The target is a bacterial four helix bundle protein: MNENSIKNFYDLGAWKKGHQLIIKIYQITERFPKEEVFGITSQLRRASSSVTANMAEGFARYHYNDKIRFYYQARGSVAEVQNFLLLARDLKLIDKESCQQLGETSKDVEKLINGLIRSIEKQK

The starting binder is an antibody Fv: VH: QVQLVQSGAEVKKPGSSVKVSCKASGGTSSRYIMSWVRQAPGQGLEYLGWIAPLLGEIKYNEKFKGRVTITADKSTSTAYMELSSLRSEDTAVYYCARDDVDESGYVTIGVYWGQGTMVTVSS VL: DVVMTQSPLSLPVTLGQPASISCRSSQSLLYSDGKNVLYWFQQRPGQSPRRLIYKVSNRASGVPDRFSGSGSGTDFTLKISRVEAEDVGVYYCMQTIRQLVTFGQGTKLEIK

Predicted complex (target, then binder):
């Protein structure tokens, strides 16, 4: 019947991929110097967590105009992650290959969020 | 100009717990890291862990196998370290040390130290 | 864990003479902006440690200019150009390249 139905925010493909991104960000930032605890470590963790937090909130909103605003905010947080990954690479906190792999994951999340946005725009 | 004042010396039996306090005065920022370091008699410095209360971040030295608990009370500007299942080799002076963080997020390491708290574990 | 190894562990010195303490790390302490996250602490007898040198070569406030630090990567040195009686104590190097901080074993400086 509805074997692929979306019942909760964690059923969203975008959320699942965003959650994987958060885990990878926490893992890589564990190796950053103590001096960065309030710097780029905190910024990367905050930005990545905001991606899925905004998806969960958008999913819970009743009105399509509310939903889409949170999905836009989730996409904005993906751009923040991408920005701080480039900074971390240029500061040599992560190597070029790690930056590329995390960047690719973040682009996959962005594409899935764009799919959510398009779905909502068809229903408005 | 931050001053760190620790609780007084304690004598404990093996298997019990101790909780050492570290109260900061003179500082108004919530952006700091409080570290705990110990020194057994005649020995070097050994790191226990740290807390960044504003971020809710804590890091422990895994050598202590979960026997250390670090907490903070922002309303009283006081940090705590609790060491459980005490053994005679836990006899040491326990220090708190504070790192400051400026508005840009820069961490200034090891700026302030408490006076130390002697914990003696004997049967 | 990053292992910090100091040499010598005991350093008897004649007053007015120079002293030199070596610190070697098991991995590079080079931070990505060209700075090394290596610190020196002094502990006088019966006192708490105090920060002496931060980021290899920067003297903390109130530290006399006879103290200097140098080195990069894995090899670092603390120098005292002319040892005074108040310099008696134990000196520790410390790294922060990882969130788990580690200290060297300490170098006990004594007057002959």

The site centers on the target's Glu30 to Gly39 stretch, where charged Lys34, Glu35 and Glu36 sit between hydrophobic Pro33, Val37 and Phe38. Arg45 and the Leu91 to Leu93 segment complete it. Binder residues carry H: or L: for the heavy or light chain, target residues have no prefix, and numbering is sequential along each chain. All structures and outcomes here come from computational prediction, with nothing measured in the lab.

The first mutant is L:Tyr39Asn + L:Arg98Tyr. In CDR-L1, L:Tyr39 hydrogen-bonds to Glu35, while L:Arg98 in CDR-L3 lies against Arg31, despite their like charges, and bonds to its backbone. The pair is predicted to diminish binding sharply relative to the start. No reliable pose emerges, so the new contacts are unknown. Asparagine may be too short to reach Glu35, but either edit could be responsible.

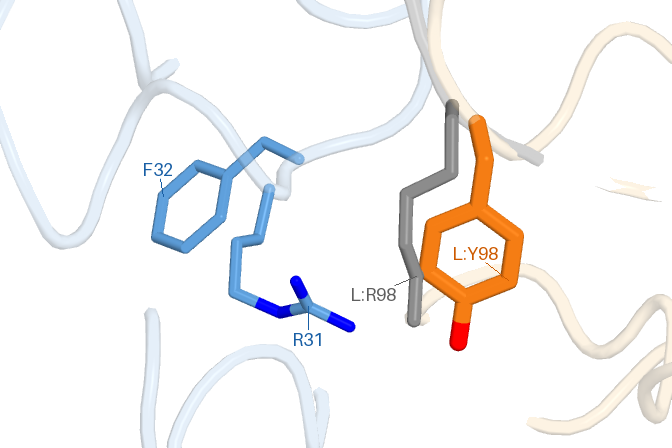
L:Arg98Tyr laid onto the earlier design's pose near Arg31 and Phe32, with the old side chain gray, the new one orange and target residues blue. Dashes in these pictures mark polar contacts in a single prediction; the text counts only contacts that most of the models share.

Next comes H:Lys59His + H:Gly105Leu + H:Ile109Phe + L:Gln99Leu. H:Lys59 forms a salt bridge with Glu30, H:Ile109 rests on Lys34 and Glu35, and the other two only graze the target. This is a far poorer predicted binder than the start, and it cannot be placed with confidence. Mostly neutral histidine would probably weaken the salt bridge, and phenylalanine may crowd Lys34.

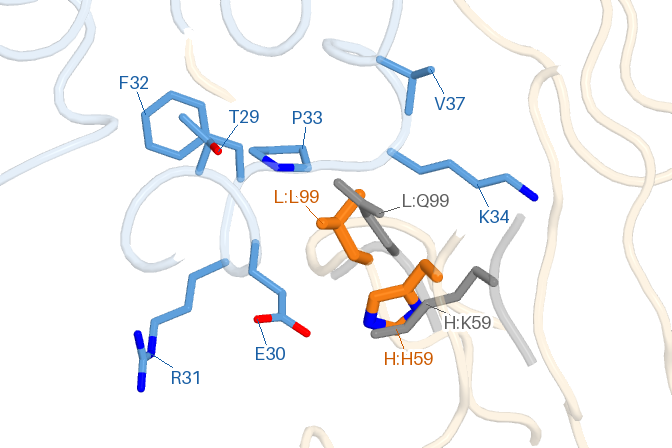
L:Gln99Leu and H:Lys59His with the target's Thr29 to Lys34 stretch and Val37.

L:Ser32Glu + L:Arg98Asp replaces a serine bonded to the backbone of Leu91 and the arginine beside Arg31. Together they are predicted to destabilize the starting complex greatly, leaving no trustworthy pose. An acid facing Arg31 looks attractive on paper, but any benefit may be outweighed by a glutamate that cannot donate serine's hydrogen bond.

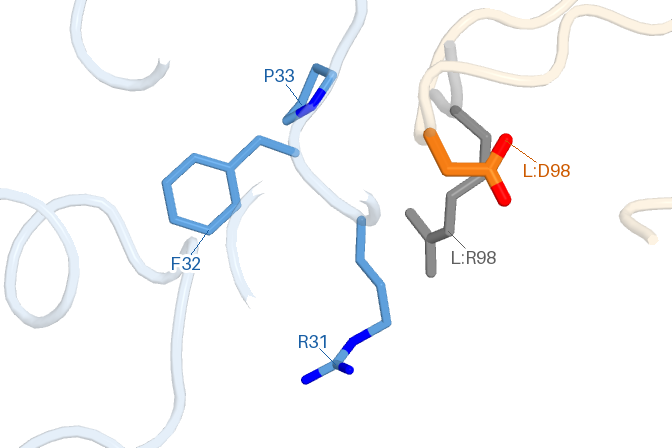
L:Arg98Asp beside the target's Arg31, Phe32 and Pro33.

In H:Leu54Glu + L:Ile97Arg, the old CDR-H2 leucine leans on Phe38, and the CDR-L3 isoleucine only brushes Arg31, Phe32 and Pro33. The mutant is predicted to boost binding and becomes the running best. L:Arg97 hydrogen-bonds to the Arg31 backbone and lies against Pro33, while H:Glu54 hardly reaches Phe38. The long, hydrogen-donating arginine is the likelier contributor, though neither edit is tested alone.

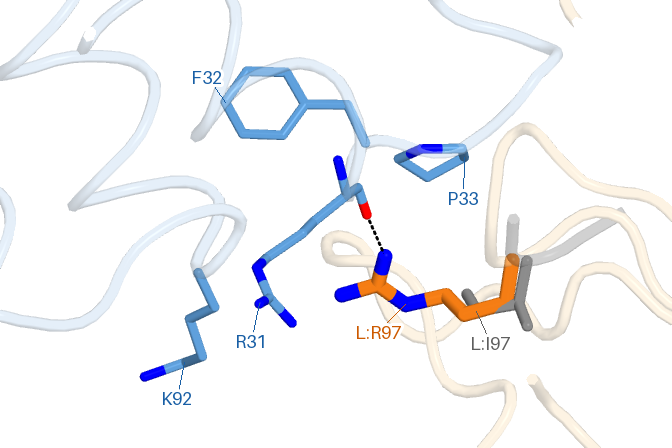
L:Ile97Arg with the target's Arg31, Phe32, Pro33 and Lys92.

Onto that design go H:Ile33Tyr + H:Ile109Leu + L:Ser32Lys + L:Thr96Arg. H:Ile33 in CDR-H1 nestles against Lys34, Val37 and Phe38, H:Ile109 meets Lys34 and Glu35, and L:Ser32 touches Leu91. L:Thr96 bonds to Glu35 and the Lys34 backbone. Predicted binding is greatly diminished, and the pose becomes uncertain. Tyrosine and arginine may simply be too large for the space around Lys34.

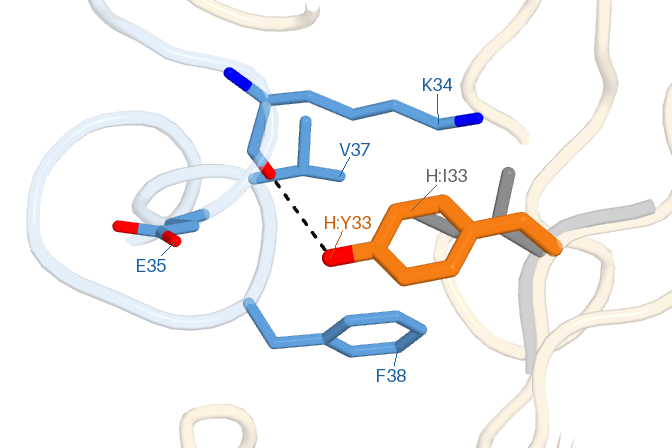
H:Ile33Tyr among the target's Lys34, Glu35, Val37 and Phe38.

H:Ile33Val + H:Asp99Ile + H:Gly105Tyr + L:Val101Ile changes the same CDR-H1 isoleucine, a CDR-H3 aspartate salt-bridged to Lys34, a glycine skimming Glu35, Phe38 and Gly39, and a valine touching Lys34. The result is a much poorer predicted binder than the running best, with no dependable structure to inspect. One plausible cost is that Lys34 loses its charge partner and faces a hydrocarbon instead.

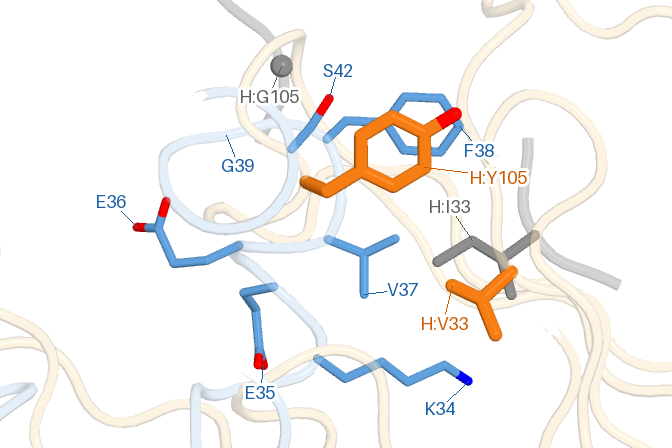
H:Ile33Val and H:Gly105Tyr laid onto the earlier design's pose, along the target's Lys34 to Gly39 stretch.

With H:Leu55Trp + L:Val37Phe, aromatic rings replace a leucine on the target's Val37 and Phe38 and a valine against Glu35. The edits are predicted to destabilize the complex severely, and where the rings settle is unresolved. Tryptophan may overfill the hydrophobic patch, while phenylalanine offers Glu35 no hydrogen-bonding group.

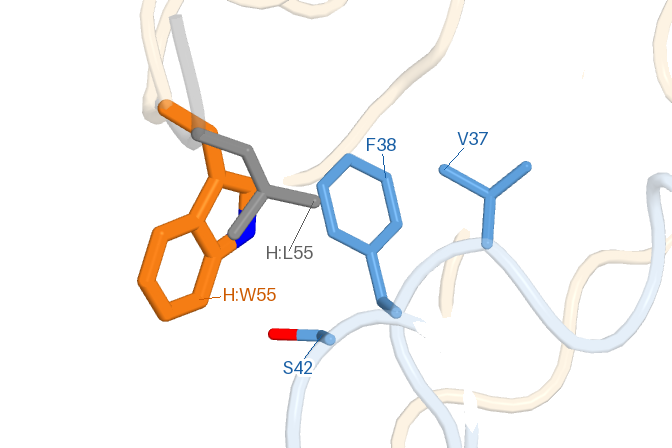
H:Leu55Trp next to the target's Val37, Phe38 and Ser42.

The next mutant is H:Gly105Asp + H:Tyr106Lys + L:Val37Tyr + L:Thr96Ser. The two CDR-H3 residues have little or no steady contact, L:Val37 touches Glu35, and L:Thr96 bonds to Lys34 and Glu35. It is a better predicted binder, and all four edits join the running best. H:Asp105 makes a backbone-to-backbone hydrogen bond with Gly39, H:Lys106 forms a salt bridge with Glu36, and L:Tyr37 covers Pro33 and Glu35. L:Ser96 preserves threonine's hydrogen bonds. Nearby, L:Tyr31 and L:Ser32 gain bonds to the backbones of Leu93 and Lys92, while L:Arg97 leaves Pro33 and L:Arg98 loses its bond to Arg31. Added charge pairing and broader packing probably share the credit.

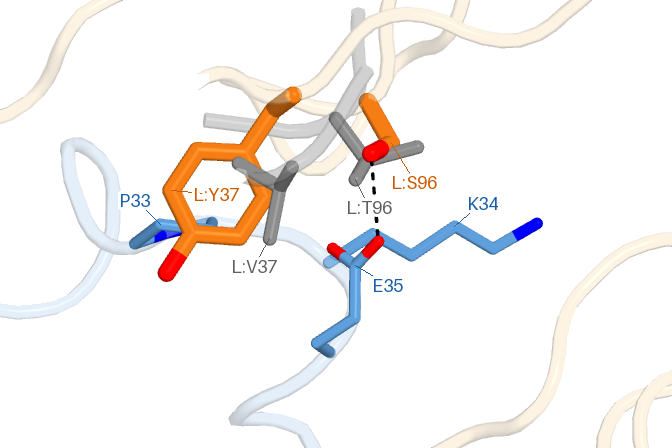
L:Thr96Ser and L:Val37Tyr by the target's Pro33, Lys34 and Glu35.

H:Tyr32Ile + L:Asp33Thr + L:Tyr37Asn + L:Gln99Tyr follows. Beforehand, H:Tyr32 grazes Phe38, L:Asp33 rests on Lys92, L:Tyr37 spans Pro33 and Glu35, and L:Gln99 touches Val37 and bonds to the Thr29 backbone. This set is predicted to diminish binding and is dropped. L:Tyr99 gains backbone bonds to Glu30 and Phe32 and contacts Thr41 and Arg45, and L:Asn37 bonds to Glu35. However, L:Asn37 misses Pro33, L:Thr33 leaves Lys92, and the heavy chain loses contacts with Lys34, Phe38 and Gly39. Gains at one edge seem not to repay losses at the center.

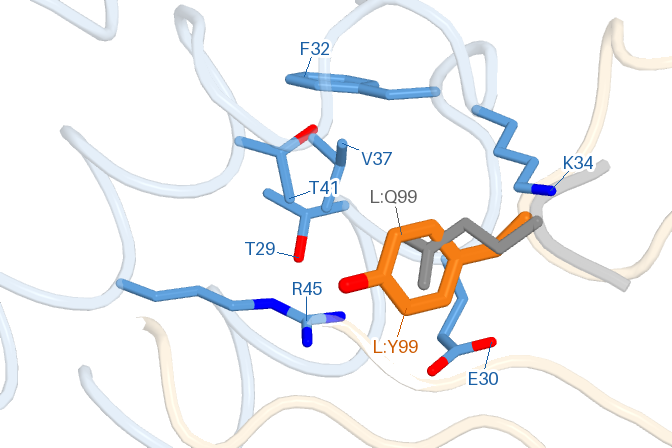
L:Gln99Tyr with target residues including Glu30, Phe32, Thr41 and Arg45.

H:Asp105Gly + L:Val101Ile alters the aspartate bonded to Gly39 and a valine that now scarcely meets Lys34. Against the running best, this is a far poorer predicted binder. Isoleucine does reach Lys34, but the Gly39 bond disappears, along with H:Lys106's packing against Glu36 and H:Val107's backbone bond to Glu35. Flexible glycine may loosen CDR-H3, which would explain how a side-chain edit affects backbone contacts, although the isoleucine could also contribute.

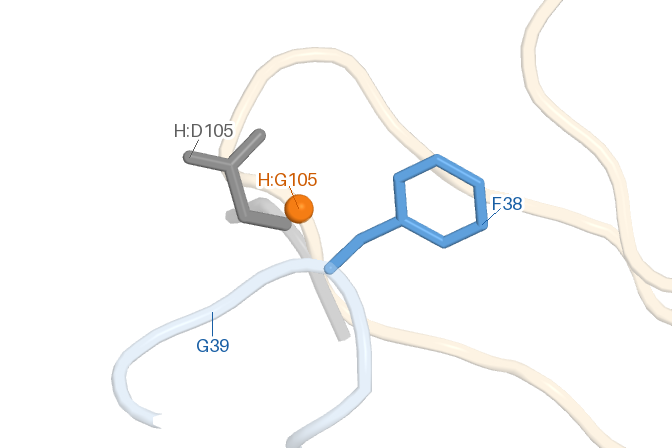
H:Asp105Gly beside the target's Phe38 and Gly39.

In H:Ser35Gln + H:Ile109Trp, the original serine hydrogen-bonds to Lys34, and the isoleucine sits by Lys34 and Glu35. The pair is predicted to destabilize the complex substantially. Both new residues still engage Lys34, but tryptophan makes no contact with Glu35, and L:Gln99 comes off the target's Val37. These modest changes do not explain so large a drop.

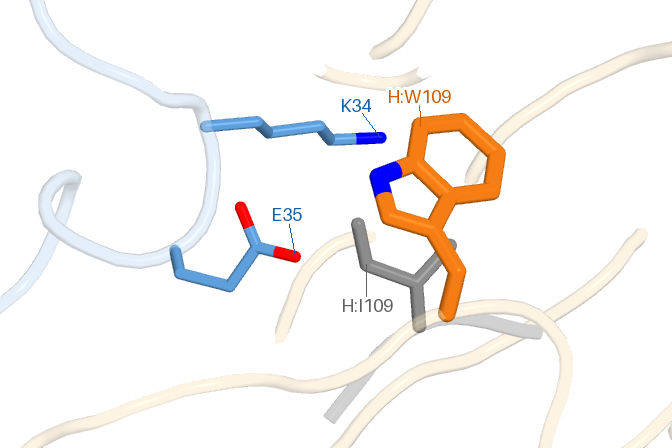
H:Ile109Trp near the target's Lys34 and Glu35.

Then comes H:Arg31Trp + L:Ser32Leu + L:Tyr37Ala + L:Ser96Met. In the running best, H:Arg31 lies on Phe38, L:Ser32 bonds to the Lys92 backbone, L:Tyr37 covers Pro33 and Glu35, and L:Ser96 bonds to Lys34 and Glu35. Binding is predicted to diminish steeply. Tryptophan keeps the Phe38 contact and leucine finds Leu91, but alanine has no steady partner and methionine holds only Lys34. CDR-H3 also loses its Gly39 bond and Glu36 salt bridge. Trading hydroxyl groups for nonpolar side chains probably suits this acidic stretch poorly.

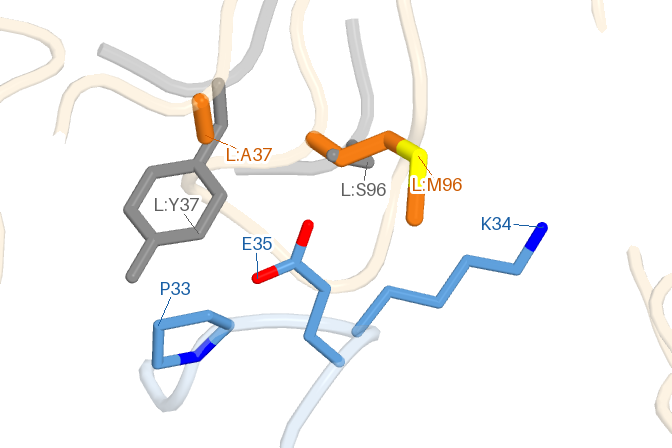
L:Ser96Met and L:Tyr37Ala around the target's Pro33, Lys34 and Glu35.

L:Asp33Asn + L:Val101Glu neutralizes the residue resting on Lys92 and puts an acid in place of the valine that skims Lys34. These edits are predicted to stabilize the complex, and both are carried forward. L:Asn33 stays on Lys92, while L:Glu101 forms a salt bridge with Lys34, which gives up hydrogen bonds to H:Ser35 and H:Tyr47. Glu35 exchanges its bond to L:Tyr39 for one to L:Tyr37 and gains a salt bridge with L:Lys35. A further acidic partner for Lys34 is the most plausible reason, though the edits are not separated.

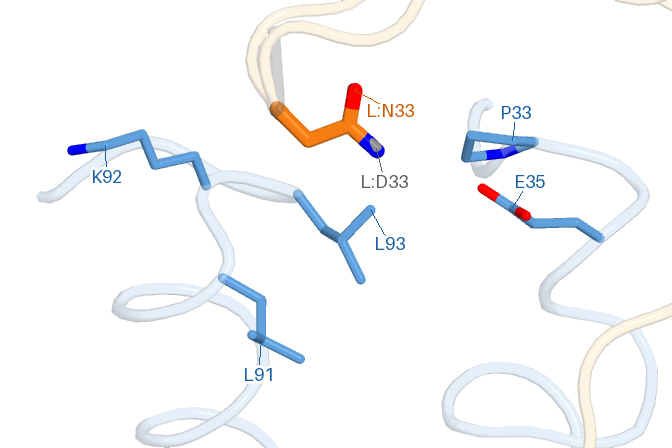
L:Asp33Asn with the target's Pro33, Glu35 and Leu91 to Leu93.

H:Asp105Gly + H:Lys106Tyr + L:Ser96Thr + L:Glu101Val returns four positions to their starting residues. H:Asp105 bonds to Gly39, H:Lys106 pairs with Glu36, L:Glu101 pairs with Lys34, and L:Ser96 now only brushes that lysine. The mutant is a much poorer predicted binder than the running best. Threonine bonds to Lys34 and Glu35, and H:Ser35 and H:Tyr47 regain Lys34, but the Gly39 bond and both salt bridges vanish, as does the one from L:Lys35. Neutral hydrogen bonds appear to be a weak substitute for that network.

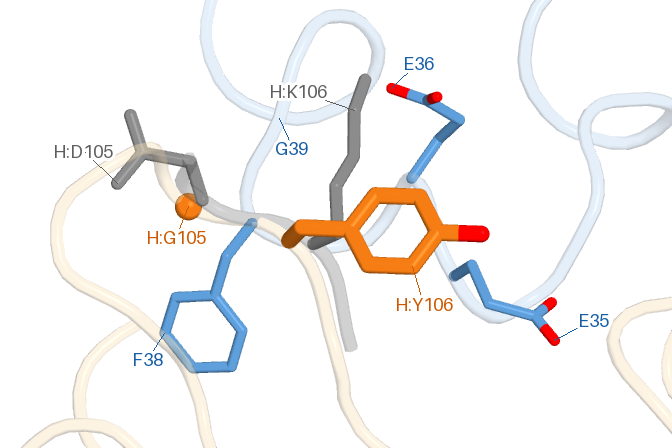
H:Asp105Gly and H:Lys106Tyr by the target's Glu35, Glu36, Phe38 and Gly39.

The best design overall carries H:Leu54Glu + H:Gly105Asp + H:Tyr106Lys + L:Asp33Asn + L:Val37Tyr + L:Thr96Ser + L:Ile97Arg + L:Val101Glu. It is a far better predicted binder than the start, with a confidently modelled interface.

Its sequence is: VH: QVQLVQSGAEVKKPGSSVKVSCKASGGTSSRYIMSWVRQAPGQGLEYLGWIAPELGEIKYNEKFKGRVTITADKSTSTAYMELSSLRSEDTAVYYCARDDVDESDKVTIGVYWGQGTMVTVSS VL: DVVMTQSPLSLPVTLGQPASISCRSSQSLLYSNGKNYLYWFQQRPGQSPRRLIYKVSNRASGVPDRFSGSGSGTDFTLKISRVEAEDVGVYYCMQSRRQLETFGQGTKLEIK

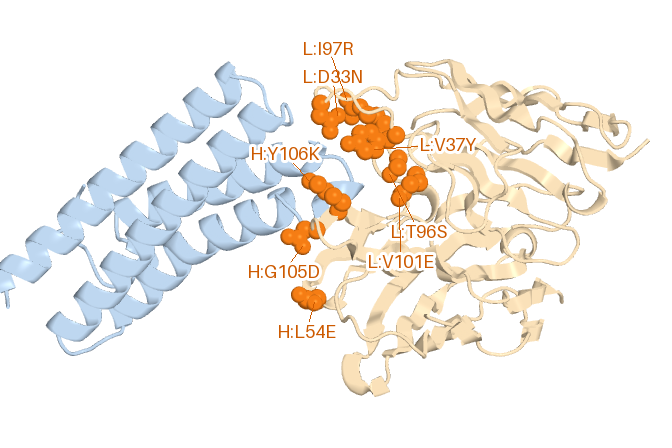
The whole final complex, with the target pale blue, the binder pale orange and side chains that differ from the start as orange spheres.

For this target, the predictions favor matching the central charges: acids at H:99 and L:101 for Lys34, lysines at L:35 and L:55 for Glu35, and a lysine at H:106 for Glu36. H:Glu57 and H:Lys59 add outer salt bridges to Arg45 and Glu30. The target's Val37 and Phe38 call for hydrophobic cover, supplied by H:Ile33, H:Trp50, H:Ala52, H:Leu55 and H:Val101. Tyrosine suits L:37, where it can both cover Pro33 and bond to Glu35, and the favored designs have aspartate at H:105, with its backbone bonded to Gly39.

The predictions disfavor mutants that put larger aromatics at H:33, H:55 or H:109, long side chains at L:32 or L:96, or short ones in place of L:Tyr37, as well as those that strip Lys34 of an acidic partner. Because every mutant combines edits, these are patterns across designs, and the share owed to any single residue remains an inference.